A phenylalanine sits at the very end of a helix, just where the chain turns into a loop, and side chains from two binder helices gather around its ring. It belongs to the target, a DUF1476 domain-containing protein from an Alphaproteobacteria bacterium.

Target sequence: MPTLADREKEFEARFKHDQEFKFKATARRNRLLGLWAAELLGLLGEAAEVYVKHVVDAQFEPGGDKHVVTKVADDLGAKDPTLTPARVQFELEHFAERAKQQLMQE

The starting minibinder, 89 residues long: MSIEKVVKLFEKFFKALIEAVEDEELKEQVKFLLKVSKKTKSAPFLGFASLLAEEILEIGVEEDHPLYKKVEKHRMKFKEALLDKLDNQ

A model of the two together, with the target as the first chain:
């Protein structure tokens, strides 16, 4: 039988692992969204990589997910006004699922 | 920058946040995150903790609180170090 101290350590390790996965999924989701948006913006190579980094970093601004969606929608809307925040939110949710699937296979 | 230095900046941010948050349930959440994170070498876990702490700051500390600027200063230093560490992975 594990001790109470052993159970606490196991819980904390599982909690840490679960939150690491969730964070990696969020970062991957934002990378996928950024790549999608970069392609629509006609960005290539290093310019695309820089753009993707800005999208990933946007998660750490006030609003989090909302800020990411707004940033990408503002960037895309300058080129195509039909690419609204609602459209970007829909794609974010698609990429969220794809990100989880990719991380589970790694 | 080493992960150990990032963890020290994390601790400074979280200690400042604990001091400023008055809601006991939010304060306990921050204390738990600090406890779990003290010996971590995981930038992804610190990424999670940063996002949660930003949410706690937003709902738990008014912008006119006497300690708000101190908390925000520590948060920005930690965020800069964390993003630098994540970019090098």
């Amino acid at each position: 039988m594990p001790t109470l101290a052993d159970r606490e350590k196991e819980f904390e390790a599982r909690f840490k692992h679960d939150q690491e996965f969730k964070f990696k999924a969020t970062a991957r989701r934002n990378r996928l969204l950024g790549l999608w948006a970069a392609e629509l913006l006609g960005l290539l190579g290093e310019a695309a990589e820089v753009y993707v980094k800005h999208v990933v970093d946007a998660q750490f601004e006030p609003g989090g997910d909302k800020h990411v969606v707004t940033k990408v929608a503002d960037d895309l809307g300058a080129k195509d006004p039909t690419l609204t925040p609602a459209r970007v939110q829909f794609e974010l949710e698609h990429f969220a699922e794809r990100a989880k699937q990719q991380l589970m296979q790694e | 920058m080493s992960i150990e230095k990032v963890v020290k900046l994390f601790e400074k941010f979280f200690k400042a946040l604990i001091e400023a948050v008055e809601d006991e349930e939010l304060k306990e959440q921050v204390k738990f995150l600090l406890k779990v994170s003290k010996k971590t070498k995981s930038a992804p876990f610190l990424g999670f903790a940063s996002l949660l702490a930003e949410e706690i700051l937003e709902i738990g500390v008014e912008e006119d609180h006497p300690l708000y600027k101190k908390v925000e200063k520590h948060r920005m230093k930690f965020k800069e170090a964390l993003l630098d560490k994540l970019d090098n992975q």

That ring is the target's F60, met by binder helices 3 and 4. Binder helices 2 and 3 lie along another stretch of the target, where F11, F15 and F23 are interspersed with polar residues such as E12, Q19 and E20. Every structure and every effect on binding here is computed, not measured. Each candidate is built on and compared with the working design, the best so far.

What happens with F32E+K79G, which alters binder helices 2 and 4 together?

Prediction: Affinity is expected to fall sharply. In the working design, F32 rests against target F11 and F15, while K79 touches target F60 and forms a salt bridge with target E61. The candidate cannot be placed reliably on the target. A charge beside aromatic rings and a glycine within a helix could each be responsible.

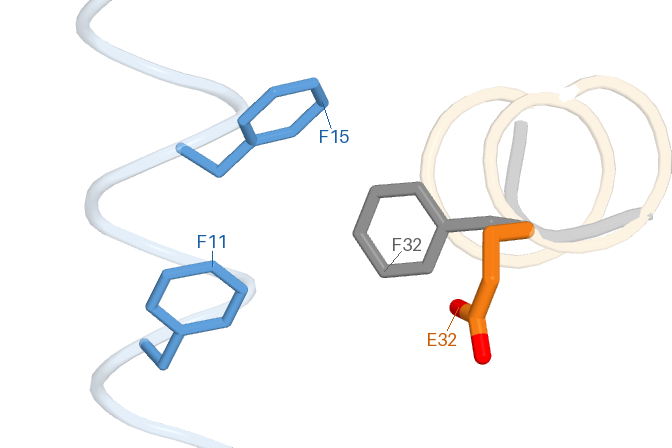
F32E overlaid on the earlier pose beside target F11 and F15, with the old side chain gray, the new one orange and target residues blue. In every panel, a dashed line is a polar contact in that particular model; the discussion ignores those that don't recur across predictions.

How does F45D, in binder helix 3, fare?

Prediction: Modelled binding is far weaker. The F45 ring spans target F15, K16, Q19 and E20, and with aspartate no dependable binding arrangement emerges. A short acid probably covers too little of this surface and may repel target E20.

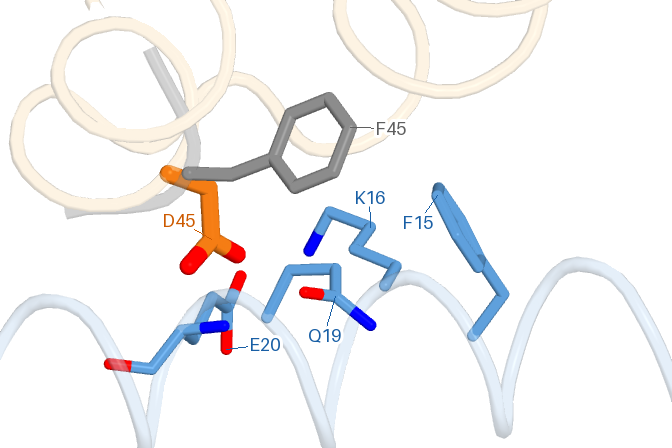
F45D overlaid on the earlier pose, with target F15, K16, Q19 and E20.

What about F48Q, one turn along the same helix?

Prediction: Computed affinity rises greatly, and F48Q enters the working design. Phenylalanine lies against target F15 and Q19, whereas glutamine lies against Q19 and F23. A slimmer, flexible side chain with a polar tip may be a better neighbor for the amide of target Q19.

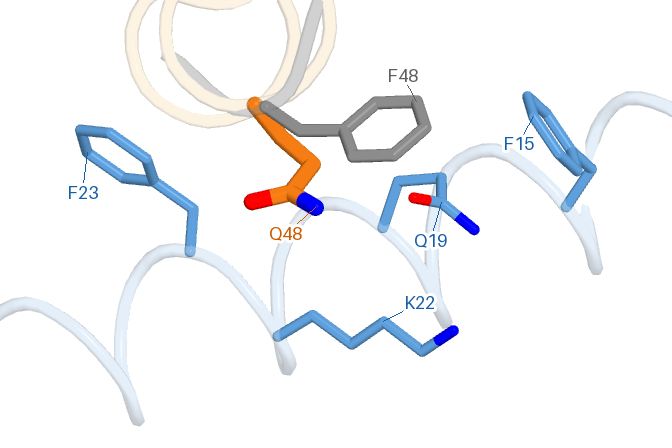
F48Q with target F15, Q19, K22 and F23.

What does F32R do in binder helix 2?

Prediction: It underperforms in silico. Arginine finds no lasting partner where phenylalanine meets target F11 and F15. Binder V36 also loses target E12, although binder D87 gains packing against target K53. The lost ring-to-ring contact is the likely cost in this design.

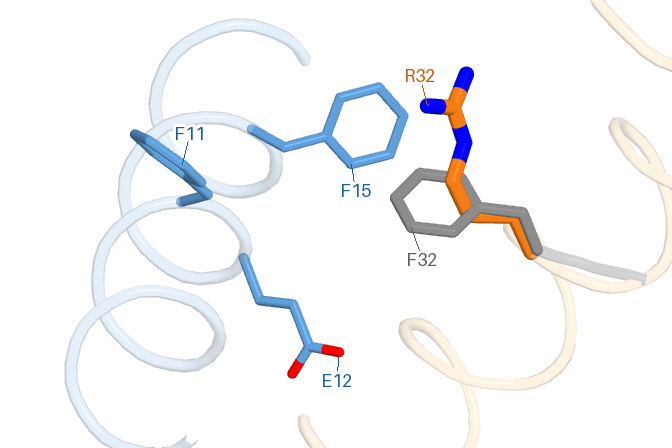
F32R with target F11, E12 and F15.

And F32R+P44V, which also alters the start of binder helix 3?

Prediction: The pair is far inferior by the score. The working design's F32 covers target F11 and F15, and its P44 sits against target E20 and K24. The candidate yields no trustworthy model of the complex, so contacts cannot explain the size of the drop.

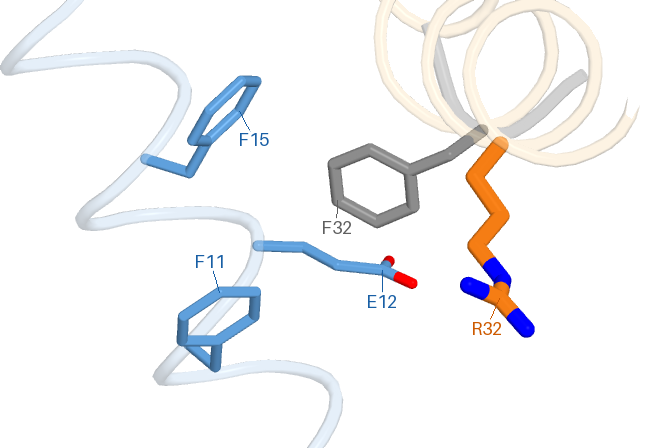
F32R overlaid on the earlier pose, with target F11, E12 and F15.

What follows from G47I, which adds a side chain to binder helix 3?

Prediction: Expected affinity falls steeply. G47 only grazes target F23 and F60, and the isoleucine version has no convincing placement. Glycine probably lets the helix approach both rings closely, leaving too little room for a branched side chain.

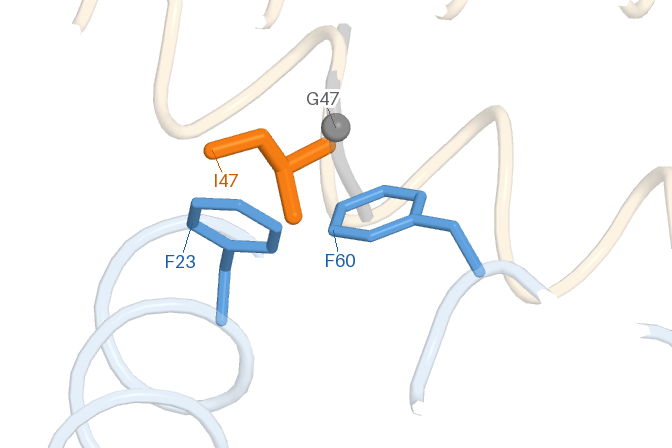
G47I overlaid on the earlier pose, with target F23 and F60.

How does the binder respond to R75I in helix 4?

Prediction: Binding is computed to be much weaker. R75 hydrogen-bonds to the backbone of target F60, which an isoleucine side chain cannot do, and I75 makes no consistent contact. Binder K79 picks up a bond to that backbone but loses its salt bridge to target E61, and binder L51 leaves target F23. A long hydrogen-bond donor seems to suit this position.

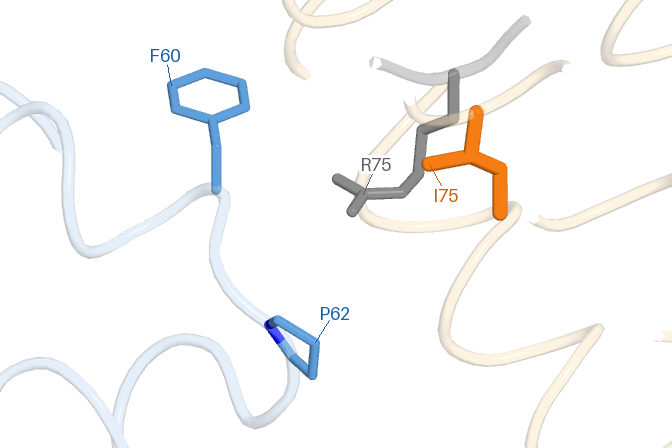
R75I with target F60 and P62.

What comes of S42H+P44V, where a binder loop runs into helix 3?

Prediction: This candidate underperforms badly in silico. Beforehand, S42 hydrogen-bonds to target E20 and P44 touches target E20 and K24; afterward, the binder's position is uncertain. Histidine may be too bulky for this junction, but the two changes cannot be separated here.

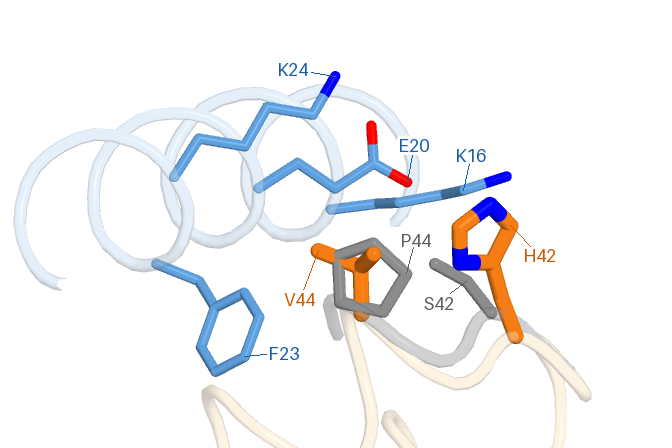
S42H+P44V with target K16, E20, F23 and K24.

Back in binder helix 2, what is the effect of L33S?

Prediction: Modelled affinity falls. Leucine leans on target F15, while serine makes no regular contact, presumably being too short and polar for the ring. Binder V36 shifts from target E12 to F15, apparently without making up the difference.

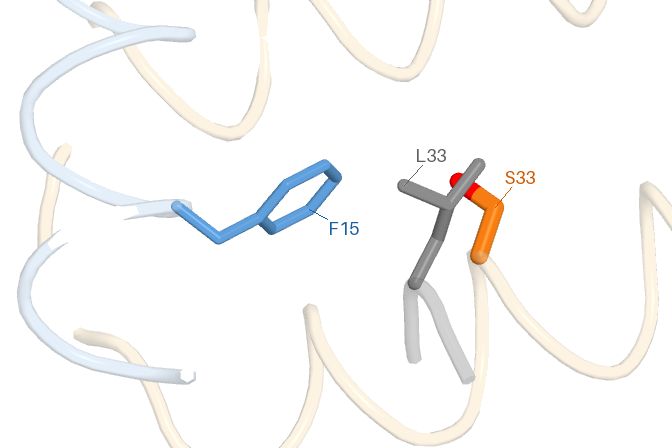
L33S with target F15.

Where does L83K, in binder helix 4, rank?

Prediction: By the score, it is greatly inferior. L83 nestles against target D57 and F60. Lysine could in principle pair with the aspartate, yet no reliable complex results, which suggests that nonpolar cover for the ring matters more than a possible salt bridge.

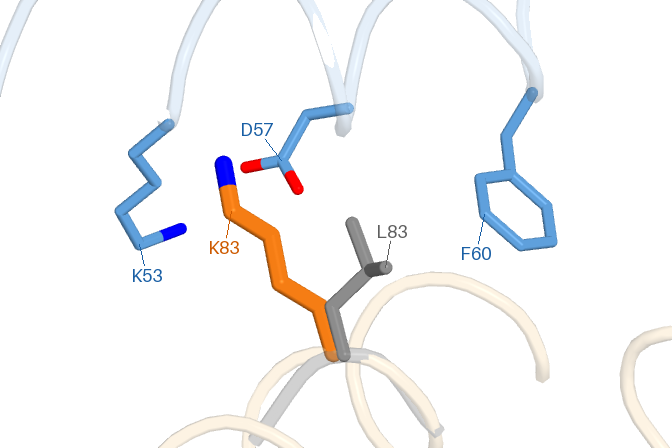
L83K overlaid on the earlier pose, with target K53, D57 and F60.

What if binder helix 3 trades an acid for an amide, with E54N?

Prediction: Computed binding is stronger, and E54N is carried forward. Glutamate rests on target P62, whereas asparagine hydrogen-bonds to the backbone of target F60. Binder Q48 also gains a hydrogen bond to target Q19, and binder S50 settles against target F60. The amide's ability to donate a hydrogen bond may explain this, as may the removal of a negative charge near target E61.

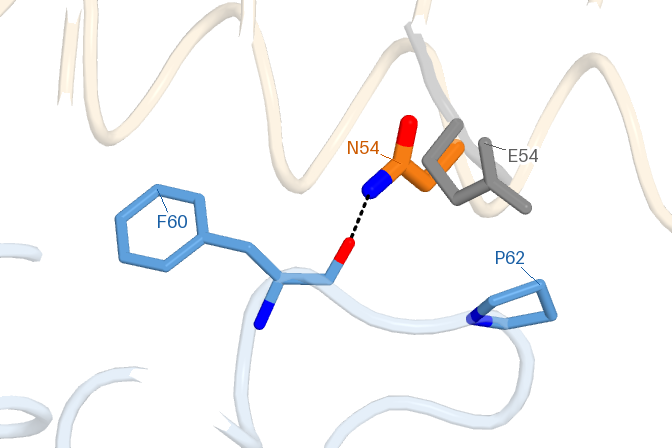
E54N with target F60 and P62.

How does Q48G, in the same helix, compare?

Prediction: The expected affinity falls. Q48 hydrogen-bonds to target Q19 and lies along target Q19, K22 and F23, while glycine merely brushes Q19 and F23. Among other shifts, binder L52 reaches target Q19, but binder K39 loses its salt bridge to target E12. Glutamine's advantage therefore seems to go beyond being smaller than phenylalanine.

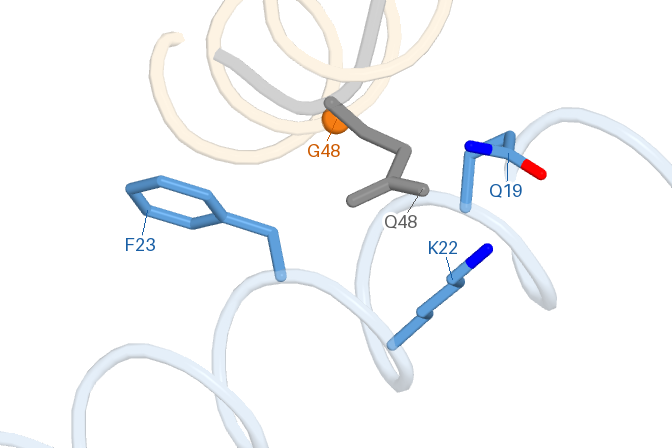
Q48G with target Q19, K22 and F23.

What does F45I, a swap between nonpolar side chains, bring?

Prediction: Binding is weaker in the model. Isoleucine retains target K16, Q19 and E20 but misses F15. Binder F32 and L33 lose that ring too, though binder V36 gains it, and the salt bridge from binder K35 to target E8 disappears. An aromatic ring's reach may help keep this whole cluster seated.

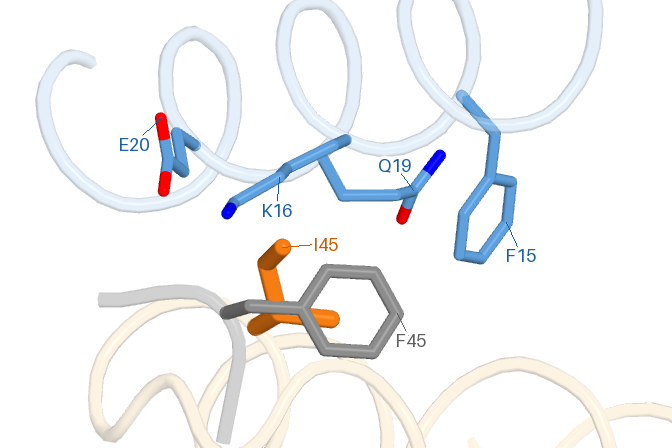
F45I with target F15, K16, Q19 and E20.

What is the result of F10A+P44V, in binder helices 1 and 3?

Prediction: The pair outperforms the working design in silico, and both changes are kept. Binder position 10 has no persistent target contact either way. V44 keeps proline's contacts with target E20 and K24 and adds F23, while binder T40 loses target K16. The added nonpolar contact may help, but F10A could act through the binder's fold, and P44V also appears in two much poorer candidates. Neither change can take the credit alone.

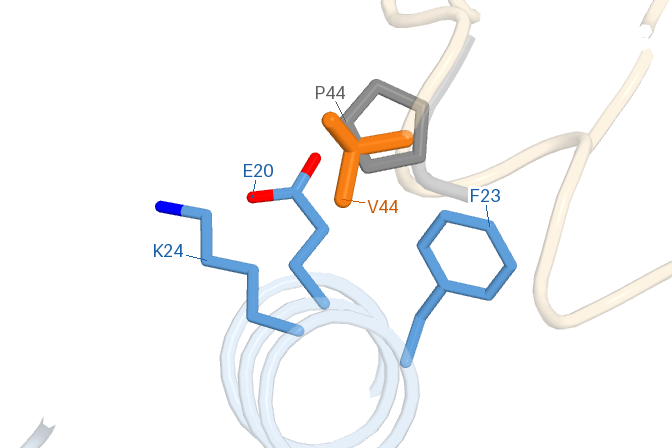
P44V with target E20, F23 and K24.

How does F32R+S50A, in binder helices 2 and 3, turn out?

Prediction: Computed affinity is about the same, so the working design stays. R32 keeps target F15 but gives up F11 and E12, and A50 touches target F60 just as serine does. The earlier penalty for F32R is not apparent. Alanine might offset it, or the changes adopted since might make arginine easier to accommodate.

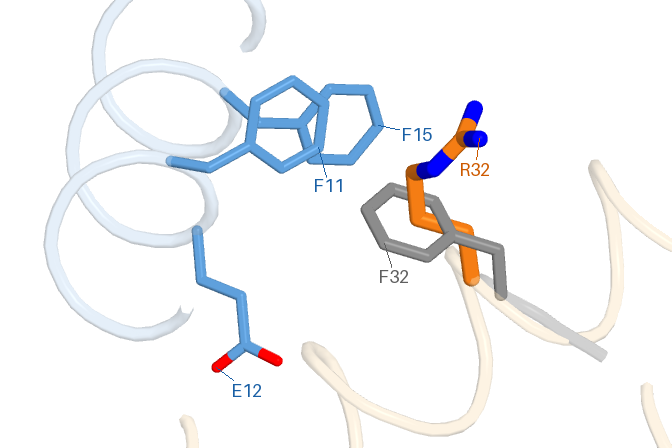
F32R with target F11, E12 and F15.

What happens when F45Y adds a hydroxyl to the binder's ring?

Prediction: Modelled binding holds level, and F45 is retained. Tyrosine covers the same target residues, F15, K16, Q19 and E20, although binder Q48 loses its hydrogen bond to target Q19. Taken with aspartate and isoleucine, this points to the aromatic ring as the useful feature.

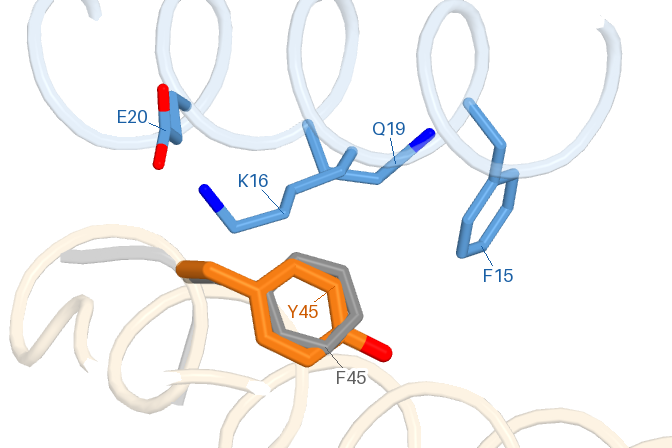
F45Y with target F15, K16, Q19 and E20.

What about F32M+L52E, in binder helices 2 and 3?

Prediction: The candidate roughly ties in silico and is not adopted. Methionine still reaches target F11 and F15, though not E12. Where L52 only skims target Q19, E52 forms a salt bridge with target K22. Meanwhile binder R75 loses its salt bridge to target E61, so gains and losses may cancel.

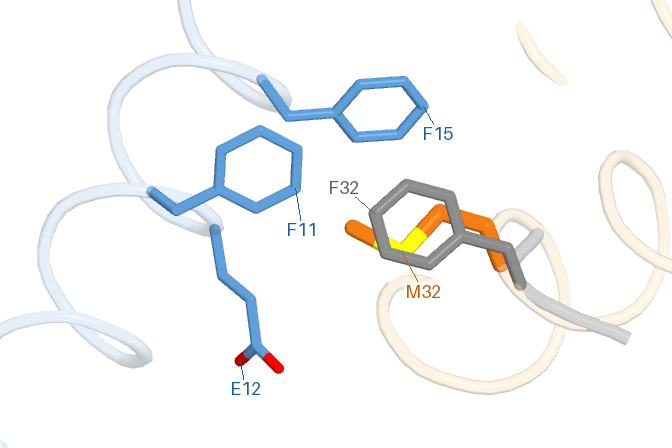
F32M with target F11, E12 and F15.

How does L51F, in binder helix 3, play out?

Prediction: It is comparable by the score, and leucine stays. Phenylalanine keeps target F23, Q59 and F60 and adds T26. Binder L86 gains contact with target F60 as binder S50 loses it. There appears to be room for a larger nonpolar group, with no clear reward.

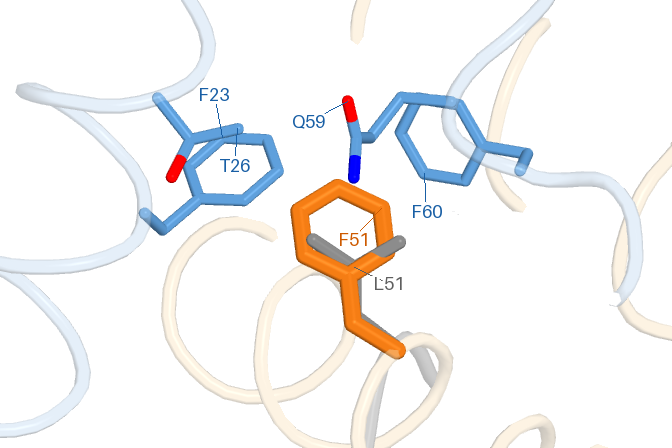
L51F with target F23, T26, Q59 and F60.

What does S42D do in the binder loop before helix 3?

Prediction: Expected affinity is essentially unchanged, and serine remains. A hydrogen bond to target E20 gives way to two neighboring negative charges, while binder T40 gains target K16 and binder V36 loses target E12. The contacts do not explain why this is tolerated.

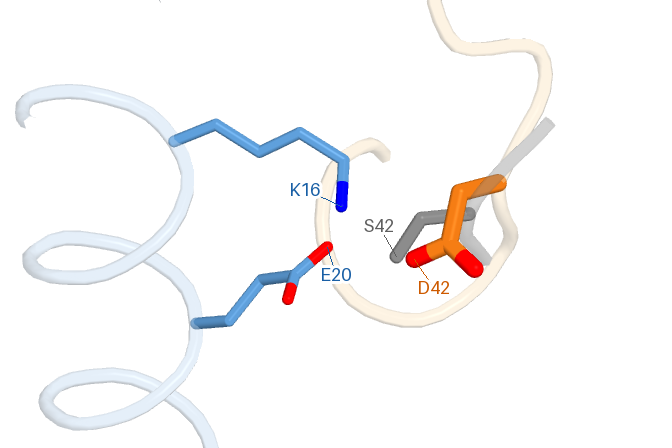
S42D with target K16 and E20.

The best design overall is F10A+P44V+F48Q+E54N, with predicted binding far stronger than that of the start and a confidently modelled interface.

Its sequence: MSIEKVVKLAEKFFKALIEAVEDEELKEQVKFLLKVSKKTKSAVFLGQASLLANEILEIGVEEDHPLYKKVEKHRMKFKEALLDKLDNQ

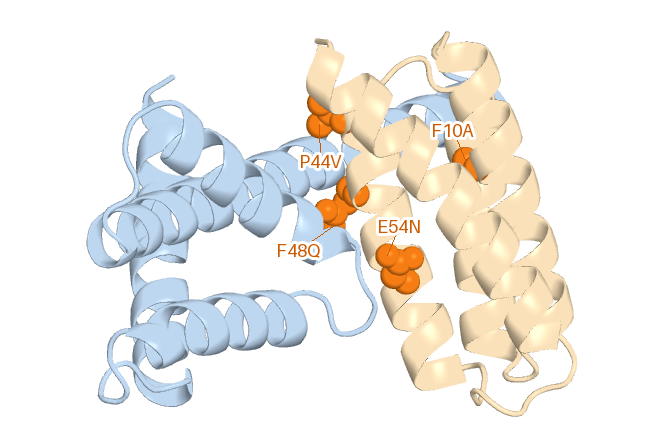
The whole final complex, with the target pale blue, the binder pale orange and the side chains that differ from the start shown as orange spheres.

The predictions favor a binder that covers the target's phenylalanines and offers hydrogen bonds beside them. Around target F11 and F15, that means an aromatic ring at binder position 45, leucine at 33 and preferably a large nonpolar residue at 32, although methionine and even arginine are tolerated there in some combinations. Around target F23 and F60, it means leucine or phenylalanine at binder position 51 and leucine at 83, with binder L82 and L86 completing the modelled patch. Valine at binder position 44 is favored when paired with alanine at 10.

The preferred polar residues are glutamine at binder position 48, facing target Q19, and asparagine at 54 and arginine at 75, both bonding to the backbone of target F60. In the model, binder K35, K39 and K79 add salt bridges to the target's glutamates. The predictions argue against aspartate or isoleucine at binder position 45, lysine at 83, isoleucine at 75, bulk at 47, and very small side chains at 33 or 48.